# Substitutions in a minibinder against a Phytophthora NAM-associated domain

The target was a No apical meristem (NAM)-associated C-terminal domain-containing protein from Phytophthora: MSKSRGPNFQLDEDKALCQAWLNTSGDGGTGTNQTGDDFYKRVKATFDEELRENDKWVAERNYRPLSNRLSTISHDVSKFVACHAKVSALEPSGCTQTDIEHQAIELYESVKKNGNFRFLQCWYILKDAPKWGAWHARKEAKQTQKTKTSRKNIFSTTR

The starting design was a 63-residue minibinder: MKLELDLKSPQMRLGMQFYAIFFLMTDPDGISPSDAAEFDIDDLSEEELESFLERFQEFLEDI

In silico complex, binder last:
């Protein structure tokens, strides 16, 4: 049973990390610094800048603790999003977004190993990012520019 | 054997996209974190998509 090995991440730090990840992932890379460590060093730079500019600085975080925390956030958020998708499929009409979120939190928390869902504010930052909308809209535009190709006839049927 | 997923649901697509990025960022045999963070599930080949959906279904059943 481990004890805390450093200061726990605060809510403002988790939010800044999500924002830094989004900003870094949206840049598309510049120049030749494309290694994994270089990515997380860029995340750290944006994370530090965000906290300092908003007067929210708490503690120095090297890039490896940031990558570890991002993994924790992504894992829990991915479980929550799966709960959210399941609830949305069962209650598609008449439910507000708030109703769906409340039910998704209840579903997530009904599994004892999950505990409480701690990253709702991270979910709000991540879910509203324009990168998801731009990807979806770009794909829809491609499909409306129909060209008859043999690839569409090869698609597996899904029911 | 394969479970049907609603690929047109915005919520389901977001869940799949998060899972795909997370999986790739932590996969020791995978691509760089930069490439993983920019990954778009719509770029998967049919074979890749089938493999991804099997993993995603296992992840969903583990909730």
């Amino acid at each position: 049973m481990s004890k805390s090995r450093g200061p726990n991440f605060q809510l403002d730090e988790d939010k800044a990390l999500c924002q830094a990840w989004l900003n870094t992932s949206g840049d598309g890379g510049t120049g030749t610094n494309q290694t994994g460590d270089d990515f997380y060093k860029r995340v750290k730079a944006t994370f530090d800048e965000e906290l300092r500019e908003n007067d929210k600085w708490v503690a120095e975080r090297n890039y490896r603790p940031l990558s570890n925390r991002l993994s924790t956030i992504s894992h829990d958020v991915s479980k929550f999003v799966a709960c959210h998708a399941k609830v949305s499929a069962l209650e598609p009409s008449g439910c507000t977004q708030t109703d769906i979120e409340h039910q998704a939190i209840e579903l997530y928390e009904s599994v004892k190993k999950n505990g409480n869902f701690r990253f709702l504010q991270c979910w709000y930052i991540l879910k509203d990012a324009p990168k998801w909308g731009a990807w979806h809209a770009r794909k829809e535009a491609k499909q409306t520019q129909k060209t008859k190709t043999s690839r569409k006839n090869i698609f597996s049927t899904t029911r | 054997m394969k479970l049907e997923l609603d690929l047109k649901s915005p919520q389901m697509r977001l869940g799949m996209q998060f899972y795909a990025i997370f999986f790739l960022m932590t996969d020791p045999d995978g691509i760089s974190p930069s490439d993983a963070a920019e990954f778009d599930i719509d770029d998967l080949s049919e074979e890749e998509l089938e493999s991804f959906l099997e993993r995603f279904q296992e992840f969903l059943e583990d909730i």

The starting site lay mainly on the target's helices. Binder helix 1 faced a largely nonpolar surface that included target W21, V81, W123 and W132. Binder helix 2 lay against target F39 and Y40, and helix 3 reached target S78, K79, A82 and K86. All structures and binding outcomes described here were computed rather than measured.

## Round 1: S34E

In the S34E variant, binding was predicted to be about as strong as in the starting design. Serine, in binder helix 2, had only grazed the target, whereas the longer glutamate rested against target F39 and formed a salt bridge with R42. Binder Q11 and F18 lost contact with target A85 and W123, respectively, possibly offsetting this gain. The starting design remained the current lead.

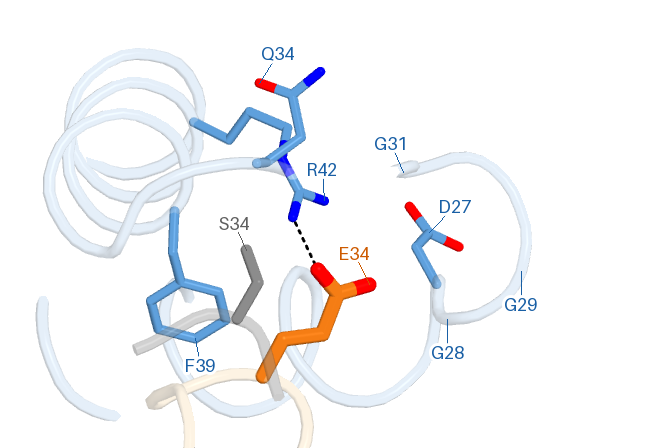
S34E near target Q34, F39 and R42, with the old side chain in gray, the new one in orange and target residues in blue. Each close-up shows one of several predicted models, with close polar atoms joined by dashes; some don't hold up in repeat predictions, and the text doesn't count them.

## Round 2: E4H/M25F/P33Y

When E4H/M25F/P33Y was introduced, the modelled complex was weaker. Binder E4, in a loop, had no consistent partner, but M25 in helix 1 had touched target W21 and Y40, and P33 in helix 2 had touched target G36, F39 and Y40. The new aromatic rings may have crowded this shared patch, although the variant could not be placed reliably on the target. The substitutions were discarded.

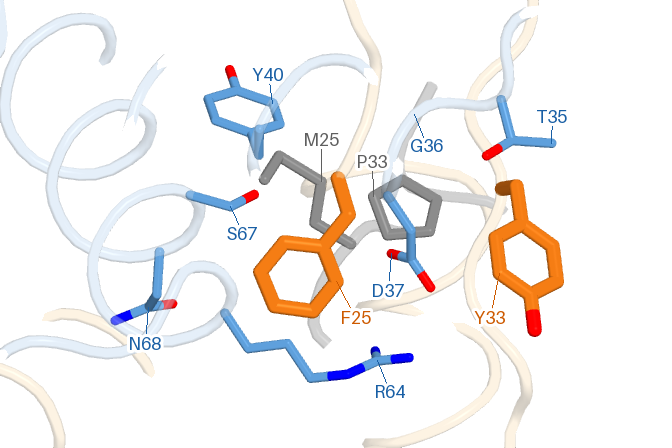
M25F and P33Y near target G36, Y40, R64 and S67.

## Round 3: M25F

Binding was evaluated for M25F alone, which was predicted to hurt it severely. No dependable binding geometry emerged. The flexible methionine had fitted against target W21 and Y40, where a rigid phenyl ring perhaps could not. This substitution was rejected, and it could by itself account for the loss in round 2.

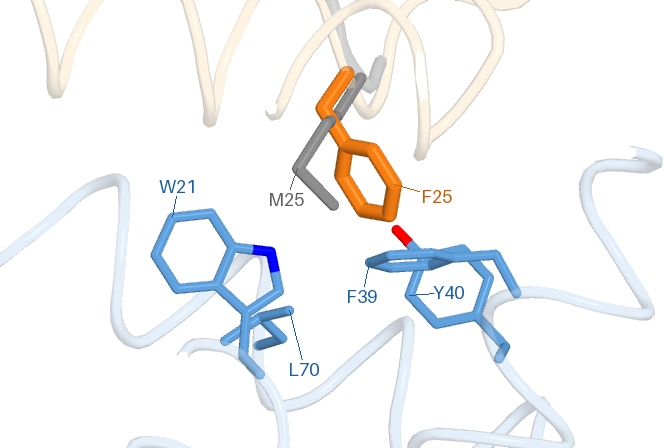
M25F, laid onto the earlier design's pose, beside target W21, F39, Y40 and L70.

## Round 4: E38I

The E38I variant's predicted affinity appeared about the same as that of the current lead. Glutamate in binder helix 2 had skimmed target S25, G28 and W135, and isoleucine similarly skimmed S25, K131 and R138, probably burying too little surface to benefit from being nonpolar. Binder F18 lost contact with target W123. Glutamate was retained.

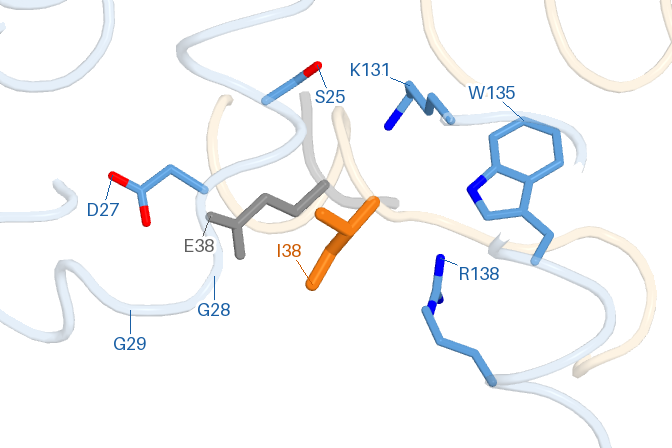
E38I near target S25, G28, K131, W135 and R138.

## Round 5: L14F/E48Q/F56Y

In the L14F/E48Q/F56Y variant, the binder's computed hold on the target was stronger. In helix 1, L14 had lain against target W123, K127 and W132. Phenylalanine kept K127 and W132 and exchanged W123 for V81, presenting a broader face to this largely nonpolar patch.

In binder helix 3, neither E48 nor F56 had engaged the target consistently. The glutamine, whose amide can both donate and accept hydrogen bonds, bonded to T149 and the K152 backbone in the target's tail and touched N153. The tyrosine only brushed target A82. Elsewhere, binder A20 reached target F155, and binder F18 traded target W123 for S78. The individual contributions could not be separated, and all three substitutions entered the current lead.

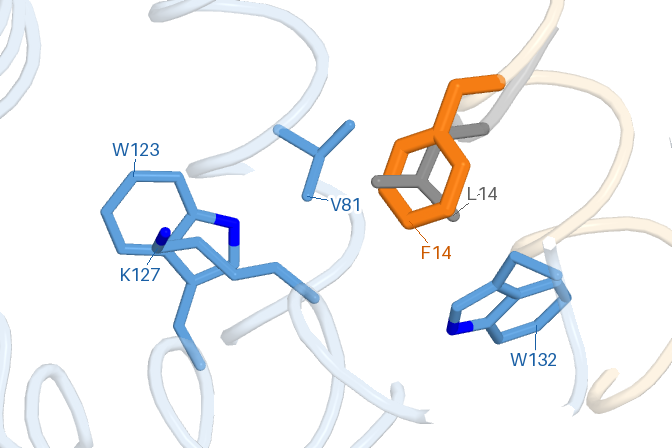
L14F among target V81, W123, K127 and W132.

## Round 6: I63N

The I63N variant's affinity was estimated to be close to that of the current lead. The binder's terminal isoleucine had leaned on target K79, while asparagine met target V111. Hydrogen bonds from binder S34, S51 and R55 to the target disappeared without an evident cost. The chain end seemed to tolerate a polar residue, but I63N was not adopted.

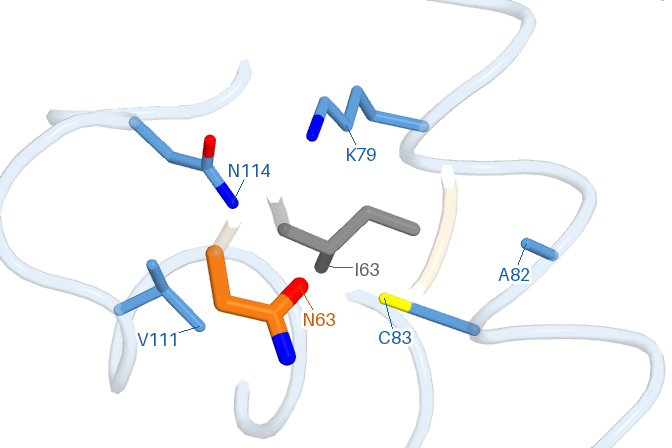
I63N near target K79, A82 and V111.

## Round 7: F39D

In the F39D variant, the predicted bond with the target was far weaker than in the current lead. Binder F39, in the loop after helix 2, had rested against target F155. Aspartate still touched F155, and added a salt bridge to target R151, contacts with N153 and I154, and a hydrogen bond to the I154 backbone. However, binder F23, P33 and S34 lost interactions with target F155, G36 and R42, respectively. The polar gains apparently could not replace a nonpolar ring beside target F155, and F39D was rejected.

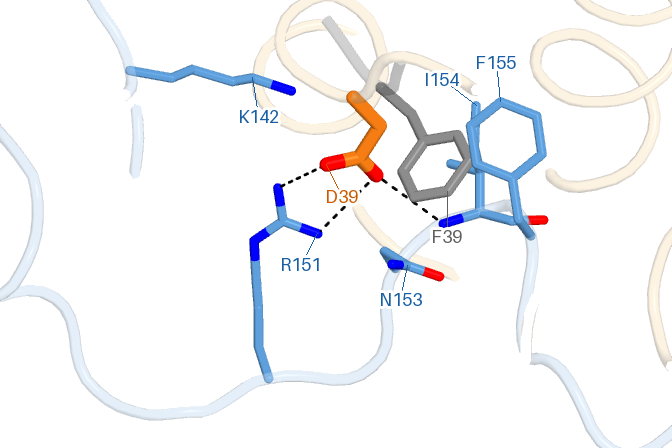
Binder F39D beside target R151, N153, I154 and F155.

## Round 8: E38D

When E38D was introduced, the complex was predicted to be about as tight as before. Glutamate had made only glancing contact with target S25 and K131. The shorter aspartate formed a salt bridge with target R138, while binder S34 lost its hydrogen bond to target R42. Charge pairs at an interface's edge compete with water, which may have limited any benefit. The current lead was unchanged.

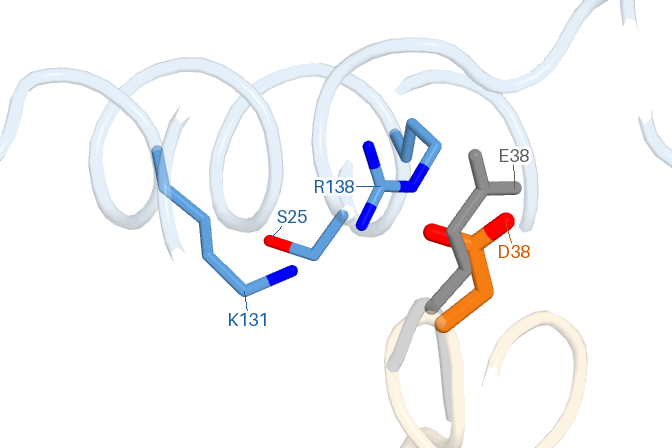
E38D near target S25, K131 and R138.

## Round 9: F22W

Binding was computed for F22W, which improved it. This helix 1 position contacted target W21, L70 and S74 both before and after, and binder R55 lost a hydrogen bond to the target S156 backbone, so the contacts alone did not explain the gain. The larger indole may have covered the same surface more fully. F22W was carried forward.

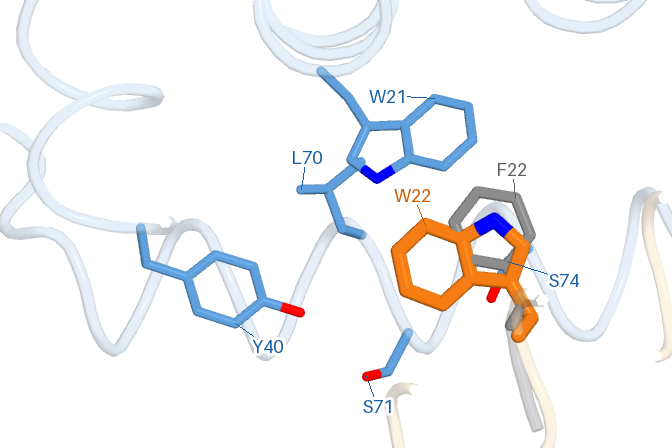
F22W against target W21, L70 and S74.

## Round 10: F52V

The F52V variant's modelled affinity appeared far lower than that of the current lead. F52, in binder helix 3, had lain against target F155, and with valine the binder's placement became uncertain. A small, β-branched residue may have left a gap beside F155 or destabilized the binder's own helix. Phenylalanine was retained.

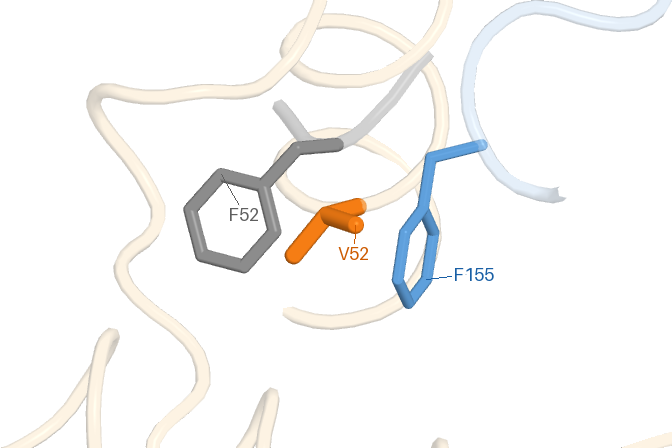
F52V beside target F155.

## Round 11: K8E

In the K8E variant, the binder's expected hold on the target was essentially unchanged. Neither residue at this loop position had a stable target partner, which probably explained why charge reversal mattered little. Binder D40 gained a hydrogen bond to target W135, and binder D43 met target K142, without apparent benefit. K8E was not kept.

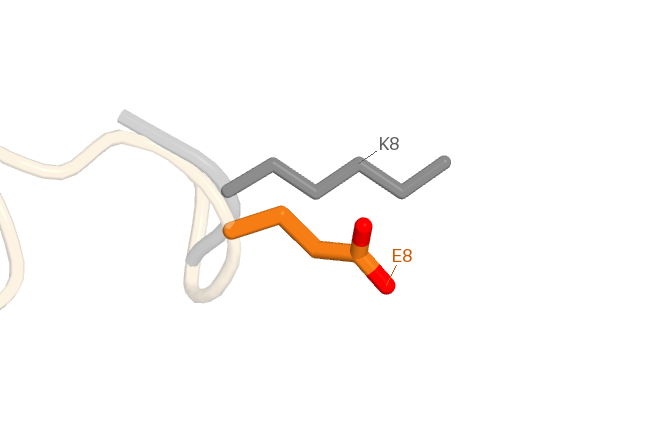
K8E, with no target residue close enough to be drawn.

## Round 12: Q17R/E54I/E58L

The Q17R/E54I/E58L variant's affinity was estimated to be far below that of the current lead. In helix 1, arginine settled against target W132, which glutamine had only grazed. In helix 3, position 54 still brushed target T157 and position 58 remained unengaged. Elsewhere, binder A20 lost target F155, and binder W22 left target W21 and L70 while gaining H75.

Together, the substitutions made the binder less negative, which may have been unfavorable at a site rich in lysine and arginine. None could be blamed individually, and all were discarded.

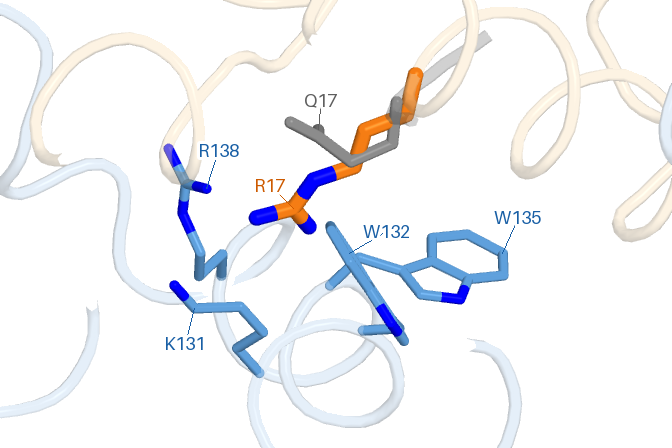
Q17R near target K131, W132, W135 and R138.

## Round 13: S51N

In the S51N variant, predicted binding was about as strong as in the current lead. Serine in helix 3 had lightly touched target F155, S156 and T157, and asparagine skimmed only F155. Exchanging small polar residues at such a marginal contact seemed to matter little, and serine stayed.

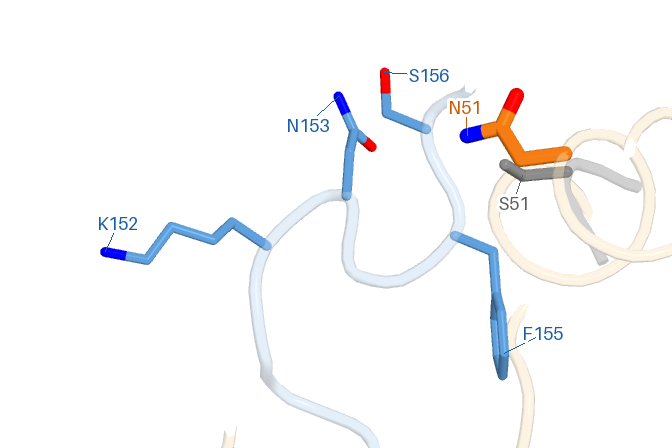
S51N near target N153, F155 and S156.

## Round 14: F18M

When F18M was introduced, the modelled complex was tighter. Phenylalanine in helix 1 had contacted target S74, V77, S78, L126 and W132. Methionine kept all but L126, reached target W21 and made a backbone hydrogen bond to S74. Binder M1, L3 and F14 gained contacts with target L90, A85 and V77, respectively, while binder Q11 lost target A85 and S88 and binder W22 lost target W21. The flexible side chain may have let the helix seat more closely. F18M joined the current lead.

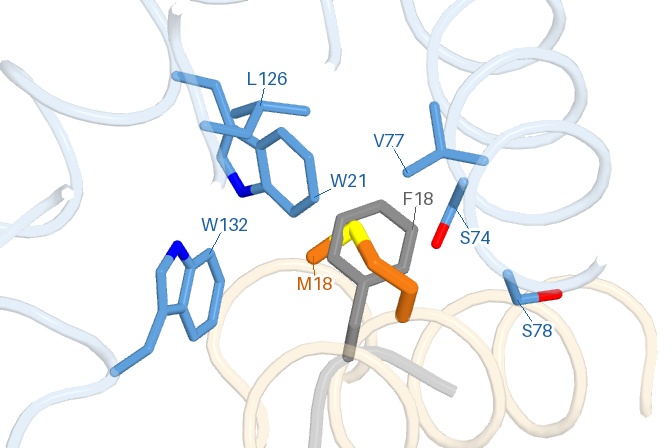
F18M among target W21, S74, V77, S78, L126 and W132.

## Round 15: M25H

Binding was evaluated for M25H, which was predicted to impair it greatly. In the current lead, binder M25 lay along target S67, L70 and S71. Histidine kept only S71 and hydrogen-bonded to target Y40. Binder helix 2 gained contacts, but binder M18 lost target W21 and its bond to S74, and binder S34 lost its bond to the target G36 backbone. As with M25F, a rigid ring seemed a poor replacement for a pliable nonpolar chain. Methionine was retained.

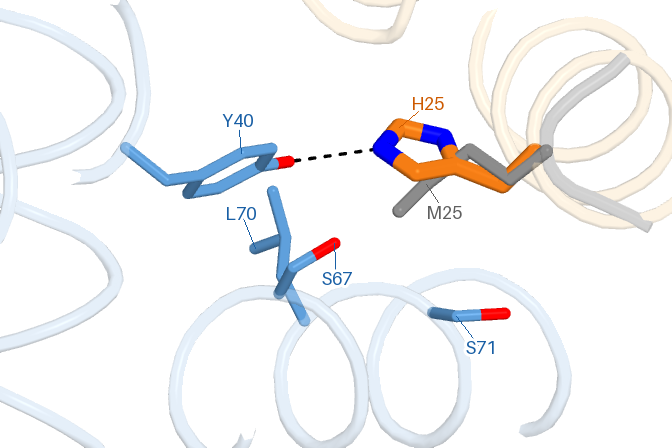
M25H near target Y40, S67, L70 and S71.

## Round 16: K8E/T26N/E38H

The K8E/T26N/E38H variant's computed affinity appeared lower than that of the current lead. The previously unengaged position 8 formed a salt bridge with target K139. In helix 1, N26 hydrogen-bonded to target S71, which threonine had only brushed, and position 38 stayed against target F39. Backbone-mediated hydrogen bonds were lost between binder M18 and target S74 and between binder Q48 and target R151, perhaps outweighing the gains. K8E had been neutral in an earlier lead, which cast suspicion on the other substitutions without isolating either. None was kept.

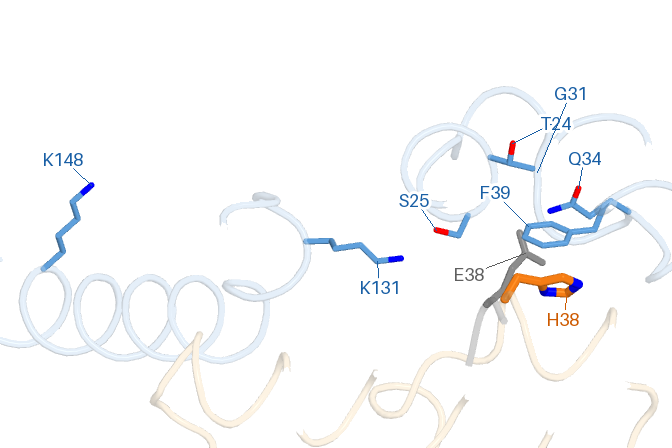
E38H near target S25, Q34, F39 and K131.

## Round 17: D62N

In the D62N variant, the binder's predicted hold on the target was about the same. Neither residue, near the end of helix 3, engaged the target steadily, so the charge seemed dispensable. Binder D42 gained a hydrogen bond to target H136, while binder R13 lost contact with target W135. The current lead stood.

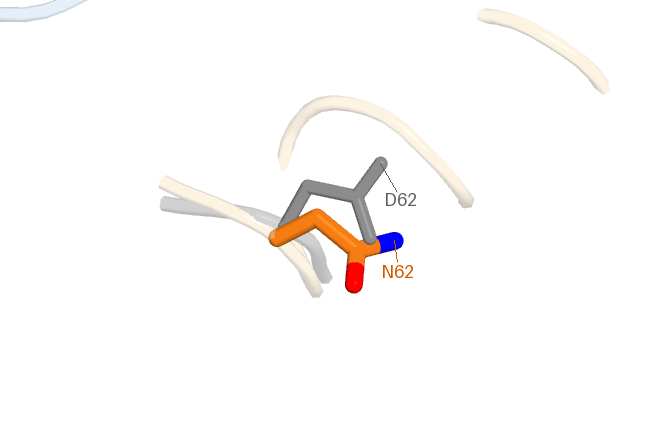
D62N, with no target residue near enough to be shown.

## The L14F/F18M/F22W/E48Q/F56Y design

The best design overall combined the substitutions from rounds 5, 9 and 14. It was predicted to bind far better than the starting design, with a confidently modelled interface.

Final sequence: MKLELDLKSPQMRFGMQMYAIWFLMTDPDGISPSDAAEFDIDDLSEEQLESFLERYQEFLEDI

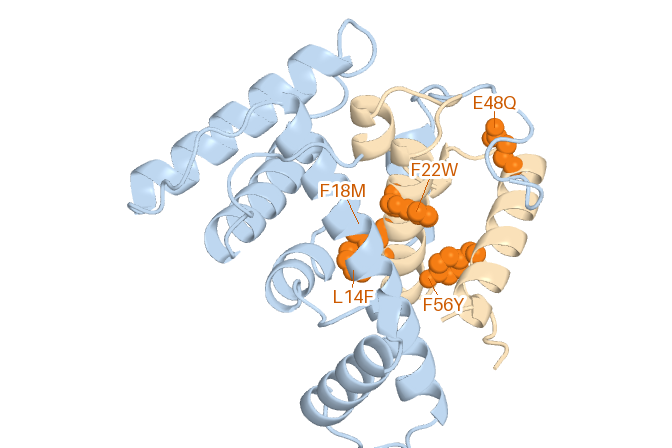
The whole final complex, with the target in pale blue, the binder in pale orange and side chains that differ from the start as orange spheres.

The predictions favored a nonpolar face on binder helix 1. This comprised flexible methionine at 18 against target W21, V77 and W132, tryptophan at 22 beside target S74 and H75, and methionine at 25 along target S67, L70 and S71. Phenylalanine at 14, against target V81, W123 and W132, and glutamine at 48, bonded to the target's tail, were favored only as a set with tyrosine at 56. A second nonpolar cluster surrounded target F155, where the predictions favored keeping phenylalanine at binder positions 39 and 52.

Single substitutions at binder positions 8, 34, 38, 51, 62 and 63 made little predicted difference, and a new salt bridge or hydrogen bond was no assurance of improvement. The predictions favored avoiding rings at position 25, aspartate at 39, a small branched residue at 52, and the combinations Q17R/E54I/E58L and K8E/T26N/E38H.